# A nanobody against a bacterial DUF4160 protein

A tyrosine sits on a helix of the target, a bacterial DUF4160 domain-containing protein, and four side chains of the starting nanobody gather around it. All structures and binding outcomes here are computational estimates, and none has been measured.

Target: MPTILRIGRYQFKFFSNERGEPPHIHVKAGDQEAKFWLSPPGVASNYGFKSHELKEIRQIIQAYQADFLEAWDEYFG

Starting nanobody: DVQLQASGGGSVQAGGSLRLSCVASQNLDDGWVPGWYRQVPGSQRERVALIFRGYTSYAGSVEGRFTISRDNAKNSIYLQMNNLKPEDSAVYYCRAASYRPYWGQGTQVTVSS

Predicted complex (target, then binder):
């Protein structure tokens, strides 16, 4: 499960995925984890991130949406 | 739309230093993610460095040698490149993104052995 981007303490990764879900990415930092949809960017689930951290993560995903979607297609396409 | 003007490229001997600058046509608030990419002919553009608020990320090949920074008062993003190697030779592009990416024109960096 490769790390697609690491910035600060945030690690953006794909996990093994069953068919049927829209493009998404997992973000981890210590014990915290969230899942975000990529198109459009939005939180799907959150374990432990605070509101301001979710906002930062969304901003990063927006800025790198095309990179993440390309990587998703390469990995799962 | 945001216009980005990159400068500071040139020729340098291996072990040398260069500082790239990129000036944006408008203020880039903390919602933007500025960065630098580079491209060698025949290859895909490689992400070199990015900065988000106080966070930075670097390609493994440049970590410890390159430093990205920003000066919001001057609408500028910088890439300090130290201990340059011939494999760092490329066209360097600045990028700034929020809801979509904006790219500057390239500036050539050539490192001779």
């Amino acid at each position: 499960m490769p790390t697609i981007l690491r910035i600060g303490r945030y690690q953006f990764k794909f996990f093994s995925n069953e068919r049927g879900e829209p493009p998404h990415i997992h973000v981890k930092a210590g014990d915290q984890e969230a899942k975000f949809w990529l198109s459009p960017p939005g939180v799907a689930s959150n374990y432990g991130f605070k509101s301001h951290e979710l906002k930062e993560i969304r901003q990063i995903i927006q800025a790198y949406q095309a990179d993440f979607l390309e990587a998703w297609d390469e990995y799962f396409g | 739309d945001v216009q980005l003007q990159a400068s500071g490229g040139g020729s340098v001997q291996a072990g040398g230093s260069l500082r790239l600058s990129c000036v944006a046509s408008q203020n880039l608030d903390d919602g933007w993610v500025p960065g630098w990419y580079r491209q060698v002919p025949g290859s895909q553009r490689e992400r070199v460095a990015l900065i988000f608020r106080g966070y930075t990320s670097y390609a493994g090949s440049v970590e410890g040698r390159f430093t990205i920074s920003r000066d919001n008062a001057k609408n500028s993003i910088y890439l300090q490149m130290n201990n340059l190697k011939p494999e760092d030779s490329a066209v360097y592009y600045c990028r700034a993104a929020s809801y979509r990416p904006y790219w500057g024109q390239g500036t050539q960096v050539t490192v001779s052995s």

Numbering is sequential along each chain, with no antibody scheme. The tyrosine is target Y64, met by binder V33, R47, L50 and R95. The binder's CDR2 loop spans the target's helical E56, Q59 and I60 and its strand residues R6 and I7. Every mutation is in the binder and is compared with the working design, the best so far.

## CDR2 between strand and helix

What follows from G31A in CDR1 with Y55L in CDR2?

Prediction: affinity is higher, and this becomes the working design. Residue 31 only grazes target Q59, before and after. Leucine 55 gives up tyrosine's hydrogen bond to target E56, keeps target I7 and G8, and adds target Y10, while binder T56 gains a backbone hydrogen bond with G8. A nonpolar fit seems useful, though this pair cannot apportion credit.

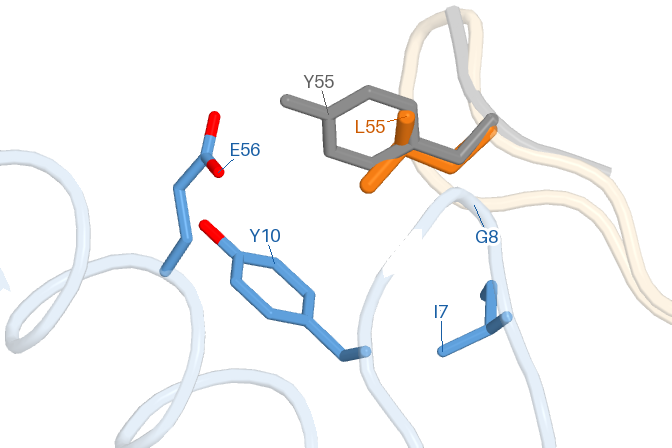
Y55L beside target I7, G8, Y10 and E56, with the old side chain gray, the new one orange and target residues blue. The close-ups each come from a single predicted structure, whose polar contacts are dashed; the text follows the consensus of the predictions, so the two can differ.

How do R53L and S57D fare together?

Prediction: the mutant binds more weakly. Leucine still touches target E56 but cannot keep arginine's salt bridge to it or its hydrogen bond to target Q59. Aspartate trades serine's hydrogen bond to the target R6 backbone for a salt bridge with R6, and binder Y37 loses its bond to target D67. The new charge pair apparently fails to cover these losses.

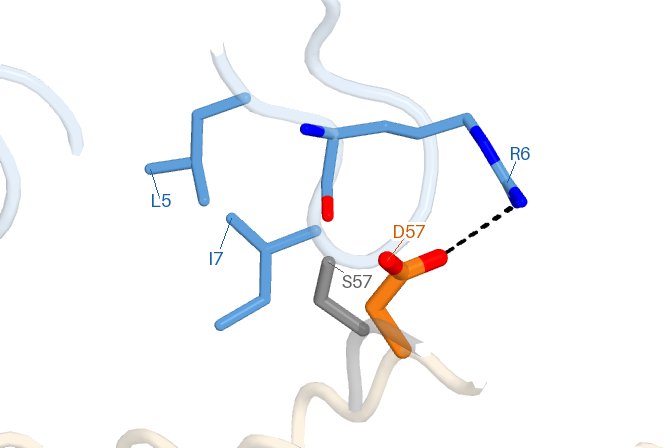
S57D beside target L5, R6 and I7.

What about L55R with S57N?

Prediction: the calculation strongly disfavors them. No reliable pose emerges, so the new contacts are unknown. Burying arginine's charge near target I7 could be costly, as could disturbing serine's bond to the strand.

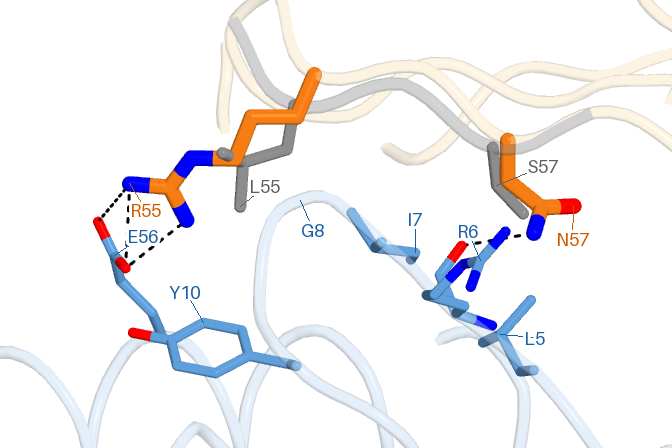
L55R and S57N with target L5, R6, I7, G8, Y10 and E56.

Suppose L55I comes with R95H in CDR3?

Prediction: affinity is far lower, and the binder's placement is uncertain. Isoleucine branches closer to the backbone than leucine. Histidine is shorter than the arginine that bonds to the target A63 backbone and lies against Y64. Either could be responsible.

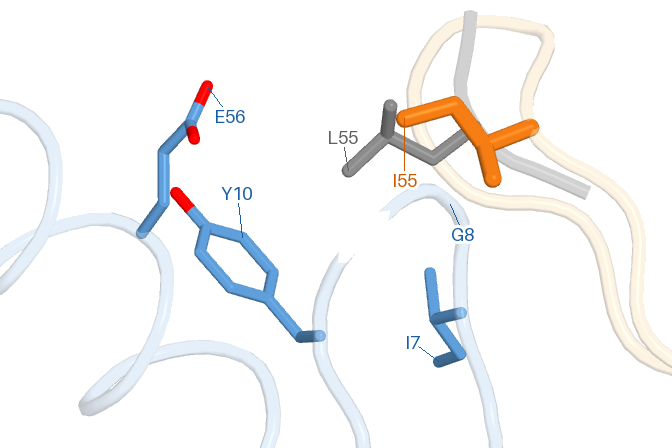
L55I near target I7, G8, Y10 and E56.

Where do R53Y and S57E lead?

Prediction: the modelled interaction gets much weaker, with no dependable pose. Tyrosine removes the positive partner of target E56, and glutamate puts a long, charged chain where a small serine meets the target backbone.

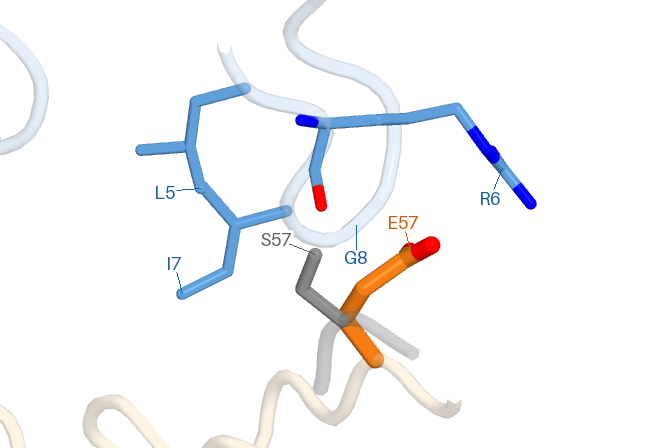
S57E alongside target L5, R6, I7 and G8.

And two lysines, R53K and L55K?

Prediction: affinity is about the same, so the working design stays. Lysine 53 merely touches target E56, while lysine 55 takes over the salt bridge and still lies against target I7 and G8. Binder T56 loses its bond to G8, and the binder V33 backbone gains one to target Y64. Gains and losses plausibly cancel.

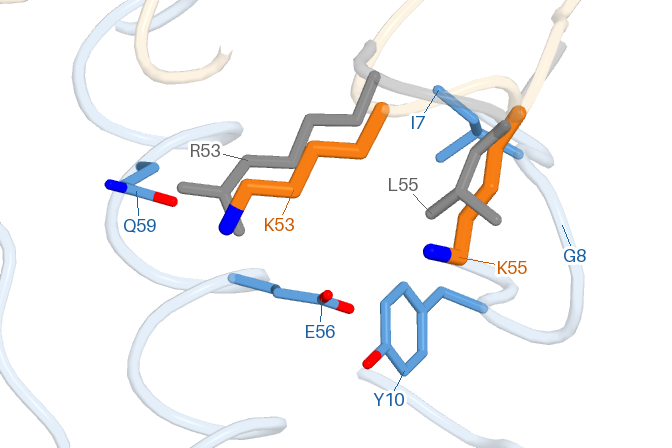
L55K and R53K with target I7, G8, Y10, E56 and Q59.

What happens with F52Y and S57F?

Prediction: the mutant is far inferior by the score and has no trustworthy pose. F52 normally rests on target E56, Q59 and I60. An added hydroxyl may fit poorly there, or a ring at 57 may crowd the strand.

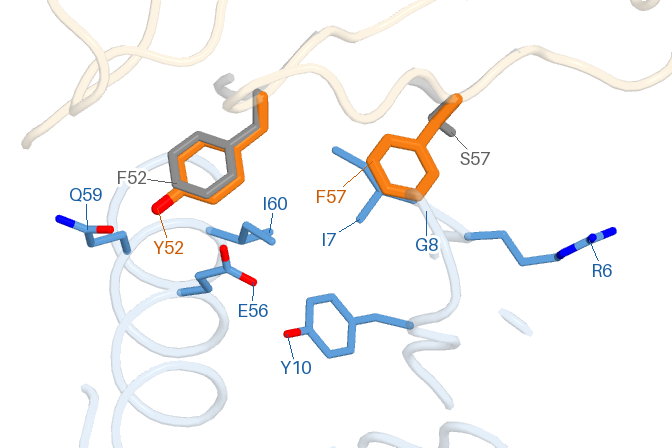
F52Y and S57F overlaid on the working design's pose, with target R6, I7, G8, Y10, E56, Q59 and I60.

## The CDR3 edge

How does the binder respond to S98K and Y99T?

Prediction: it binds more tightly, and both mutations are carried forward. Serine's backbone hydrogen bond with target A63 gives way to lysine's light touch on target Q62 and A63. Residue 99 only brushes Q62 either way, and binder L50 loses contact with target I7. These contacts do not explain the gain.

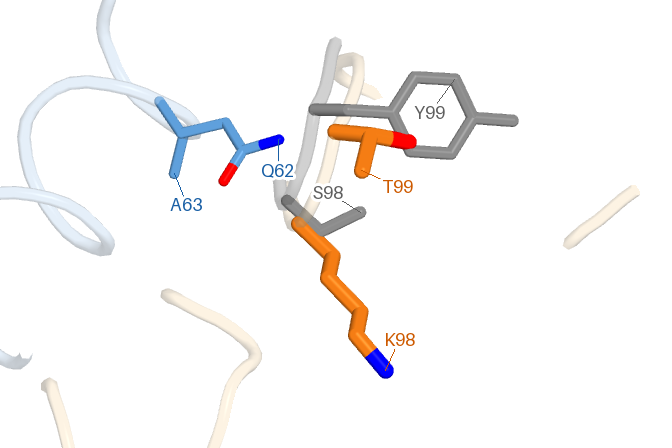
S98K and Y99T beside target Q62 and A63.

What does K98R do?

Prediction: affinity is essentially unchanged, and lysine stays. Arginine 98 shows the backbone hydrogen bond with target A63 again. That bond needs no particular side chain, and the two long, positive residues appear interchangeable here.

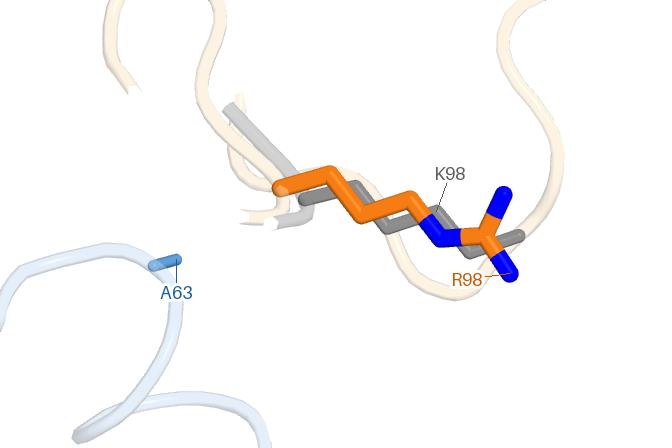
K98R next to target A63.

## CDR1 against the helix

What comes of V33L?

Prediction: the modelled interaction gets much stronger, giving a new working design. Valine touches only target A63 in the preceding model, whereas leucine reaches both A63 and Y64. Binder A97 eases away from A63. One extra carbon probably lets residue 33 fill this nonpolar surface better.

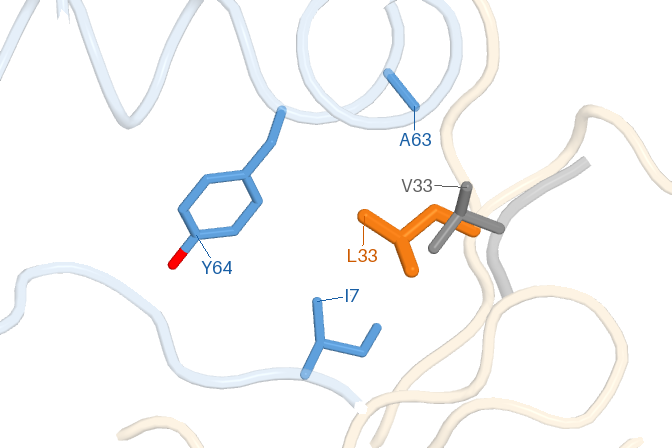
V33L with target I7, A63 and Y64.

## The nonpolar contacts of CDR2

How does L55Q compare?

Prediction: affinity is much lower. Glutamine keeps only target G8, losing I7 and Y10, although binder A97 returns to target A63. Its amide seems to sacrifice nonpolar contact without the compensating salt bridge that lysine makes.

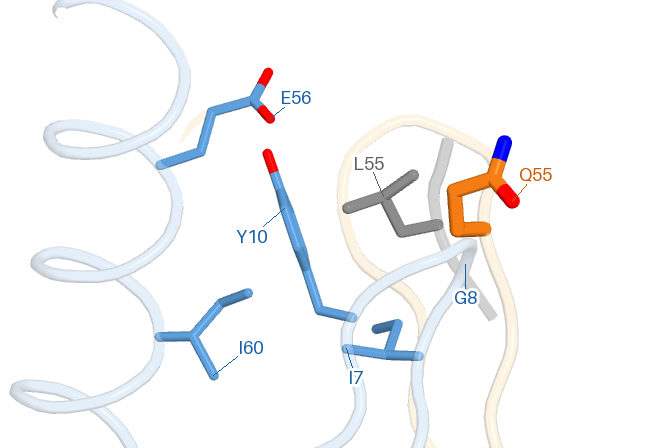
L55Q among target I7, G8, Y10, E56 and I60.

What is the effect of F52E?

Prediction: the calculation heavily disfavors it and settles on no clear pose. A carboxylate replaces the ring lying on target I60 and E56, which likely removes hydrophobic packing and brings two negative charges together.

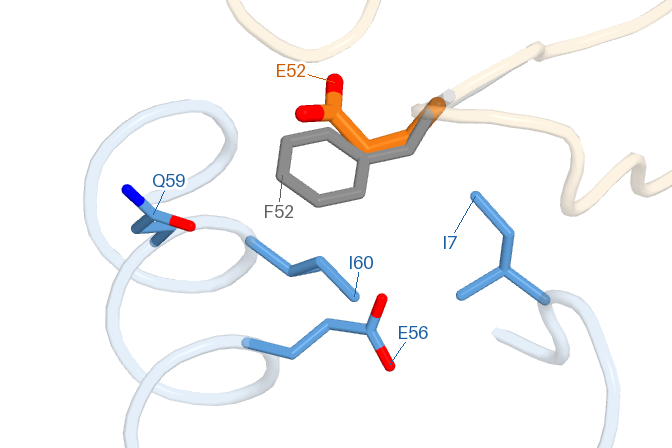
F52E overlaid on the working design's pose, with target I7, E56, Q59 and I60.

Now consider F52A with S57I: what changes?

Prediction: the mutant binds far more weakly, with no credible placement. Alanine would leave most of the ring's space against the target helix empty, and isoleucine has no hydroxyl to offer the target R6 backbone. Their effects cannot be separated.

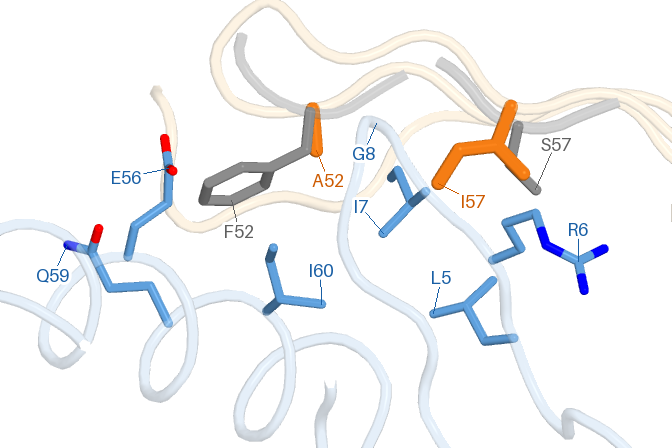
S57I and F52A overlaid on the working design's pose, with target L5, R6, I7, G8, E56, Q59 and I60.

What if L55Y restores the starting residue?

Prediction: affinity falls steeply. Tyrosine regains its hydrogen bond to target E56, and binder A97 again meets target A63, but the contact with target Y10 and binder T56's bond to G8 both vanish. This single mutation supports leucine's part in the first gain, perhaps because it lets the loop settle against the target backbone.

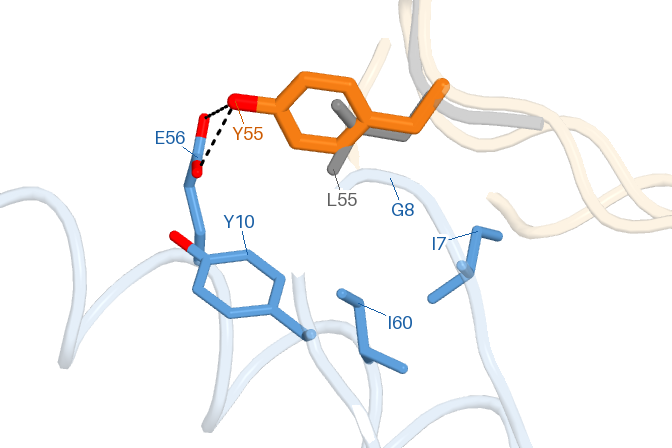
L55Y among target I7, G8, Y10, E56 and I60.

## Around target A63

How do L33V and T99R perform?

Prediction: the pair is far inferior by the score. Valine here touches target A63 and Y64 just as leucine does, residue 99 still only skims target Q62, and binder A97 regains A63. The contacts leave the drop unexplained. It agrees with the earlier preference for leucine, though arginine may contribute.

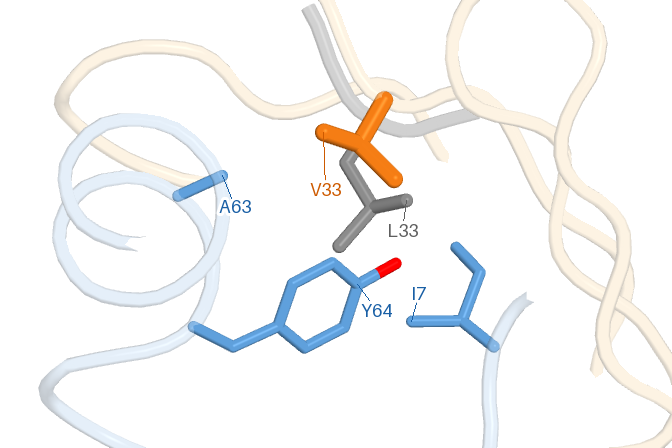
L33V with target I7, A63 and Y64.

What does A97M bring?

Prediction: the modelled interaction gets weaker. Alanine only just reaches target A63, while methionine extends to target A66. Across the interface, binder R53 loses its salt bridge with target E56, suggesting that the added bulk shifts the binder.

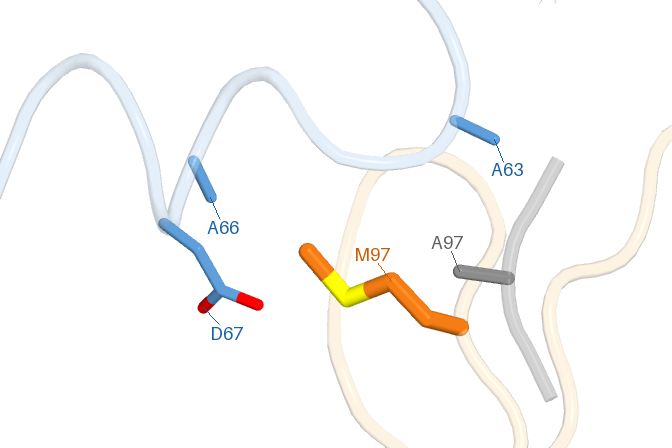
A97M near target A63, A66 and D67.

## The interface as a whole

The best design carries G31A, V33L, Y55L, S98K and Y99T. Its modelled interface is confident, and it is predicted to bind much more tightly than the starting nanobody.

Final nanobody: DVQLQASGGGSVQAGGSLRLSCVASQNLDDAWLPGWYRQVPGSQRERVALIFRGLTSYAGSVEGRFTISRDNAKNSIYLQMNNLKPEDSAVYYCRAAKTRPYWGQGTQVTVSS

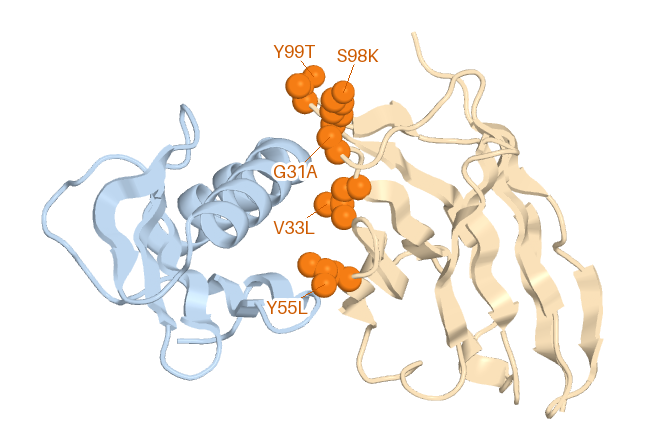
The final complex, with the target pale blue, the binder pale orange and side chains that differ from the start as orange spheres.

What does this target want? The predictions most clearly favor leucine at binder 33, covering target A63 and Y64, and at binder 55, against target I7, G8 and Y10. Between these patches they favor keeping the ring of binder F52 on target I60.

Polar contacts surround this core. Binder R53 pairs with target E56 and bonds to Q59, while binder T56 and S57 hold the target backbone at G8 and R6. Binder R47 bonds to target I4 and Y64, and binder R95 pairs with target D67. The case for small, polar S57 and for R53 and R95 is less direct, since they are only ever mutated alongside another residue. Binder 98 accepts lysine or arginine.

The calculations argue against glutamate at binder 52, glutamine or tyrosine at 55, and methionine's bulk at 97. Here they tend to favor well-fitted nonpolar side chains and preserved backbone bonds over one more polar side-chain contact.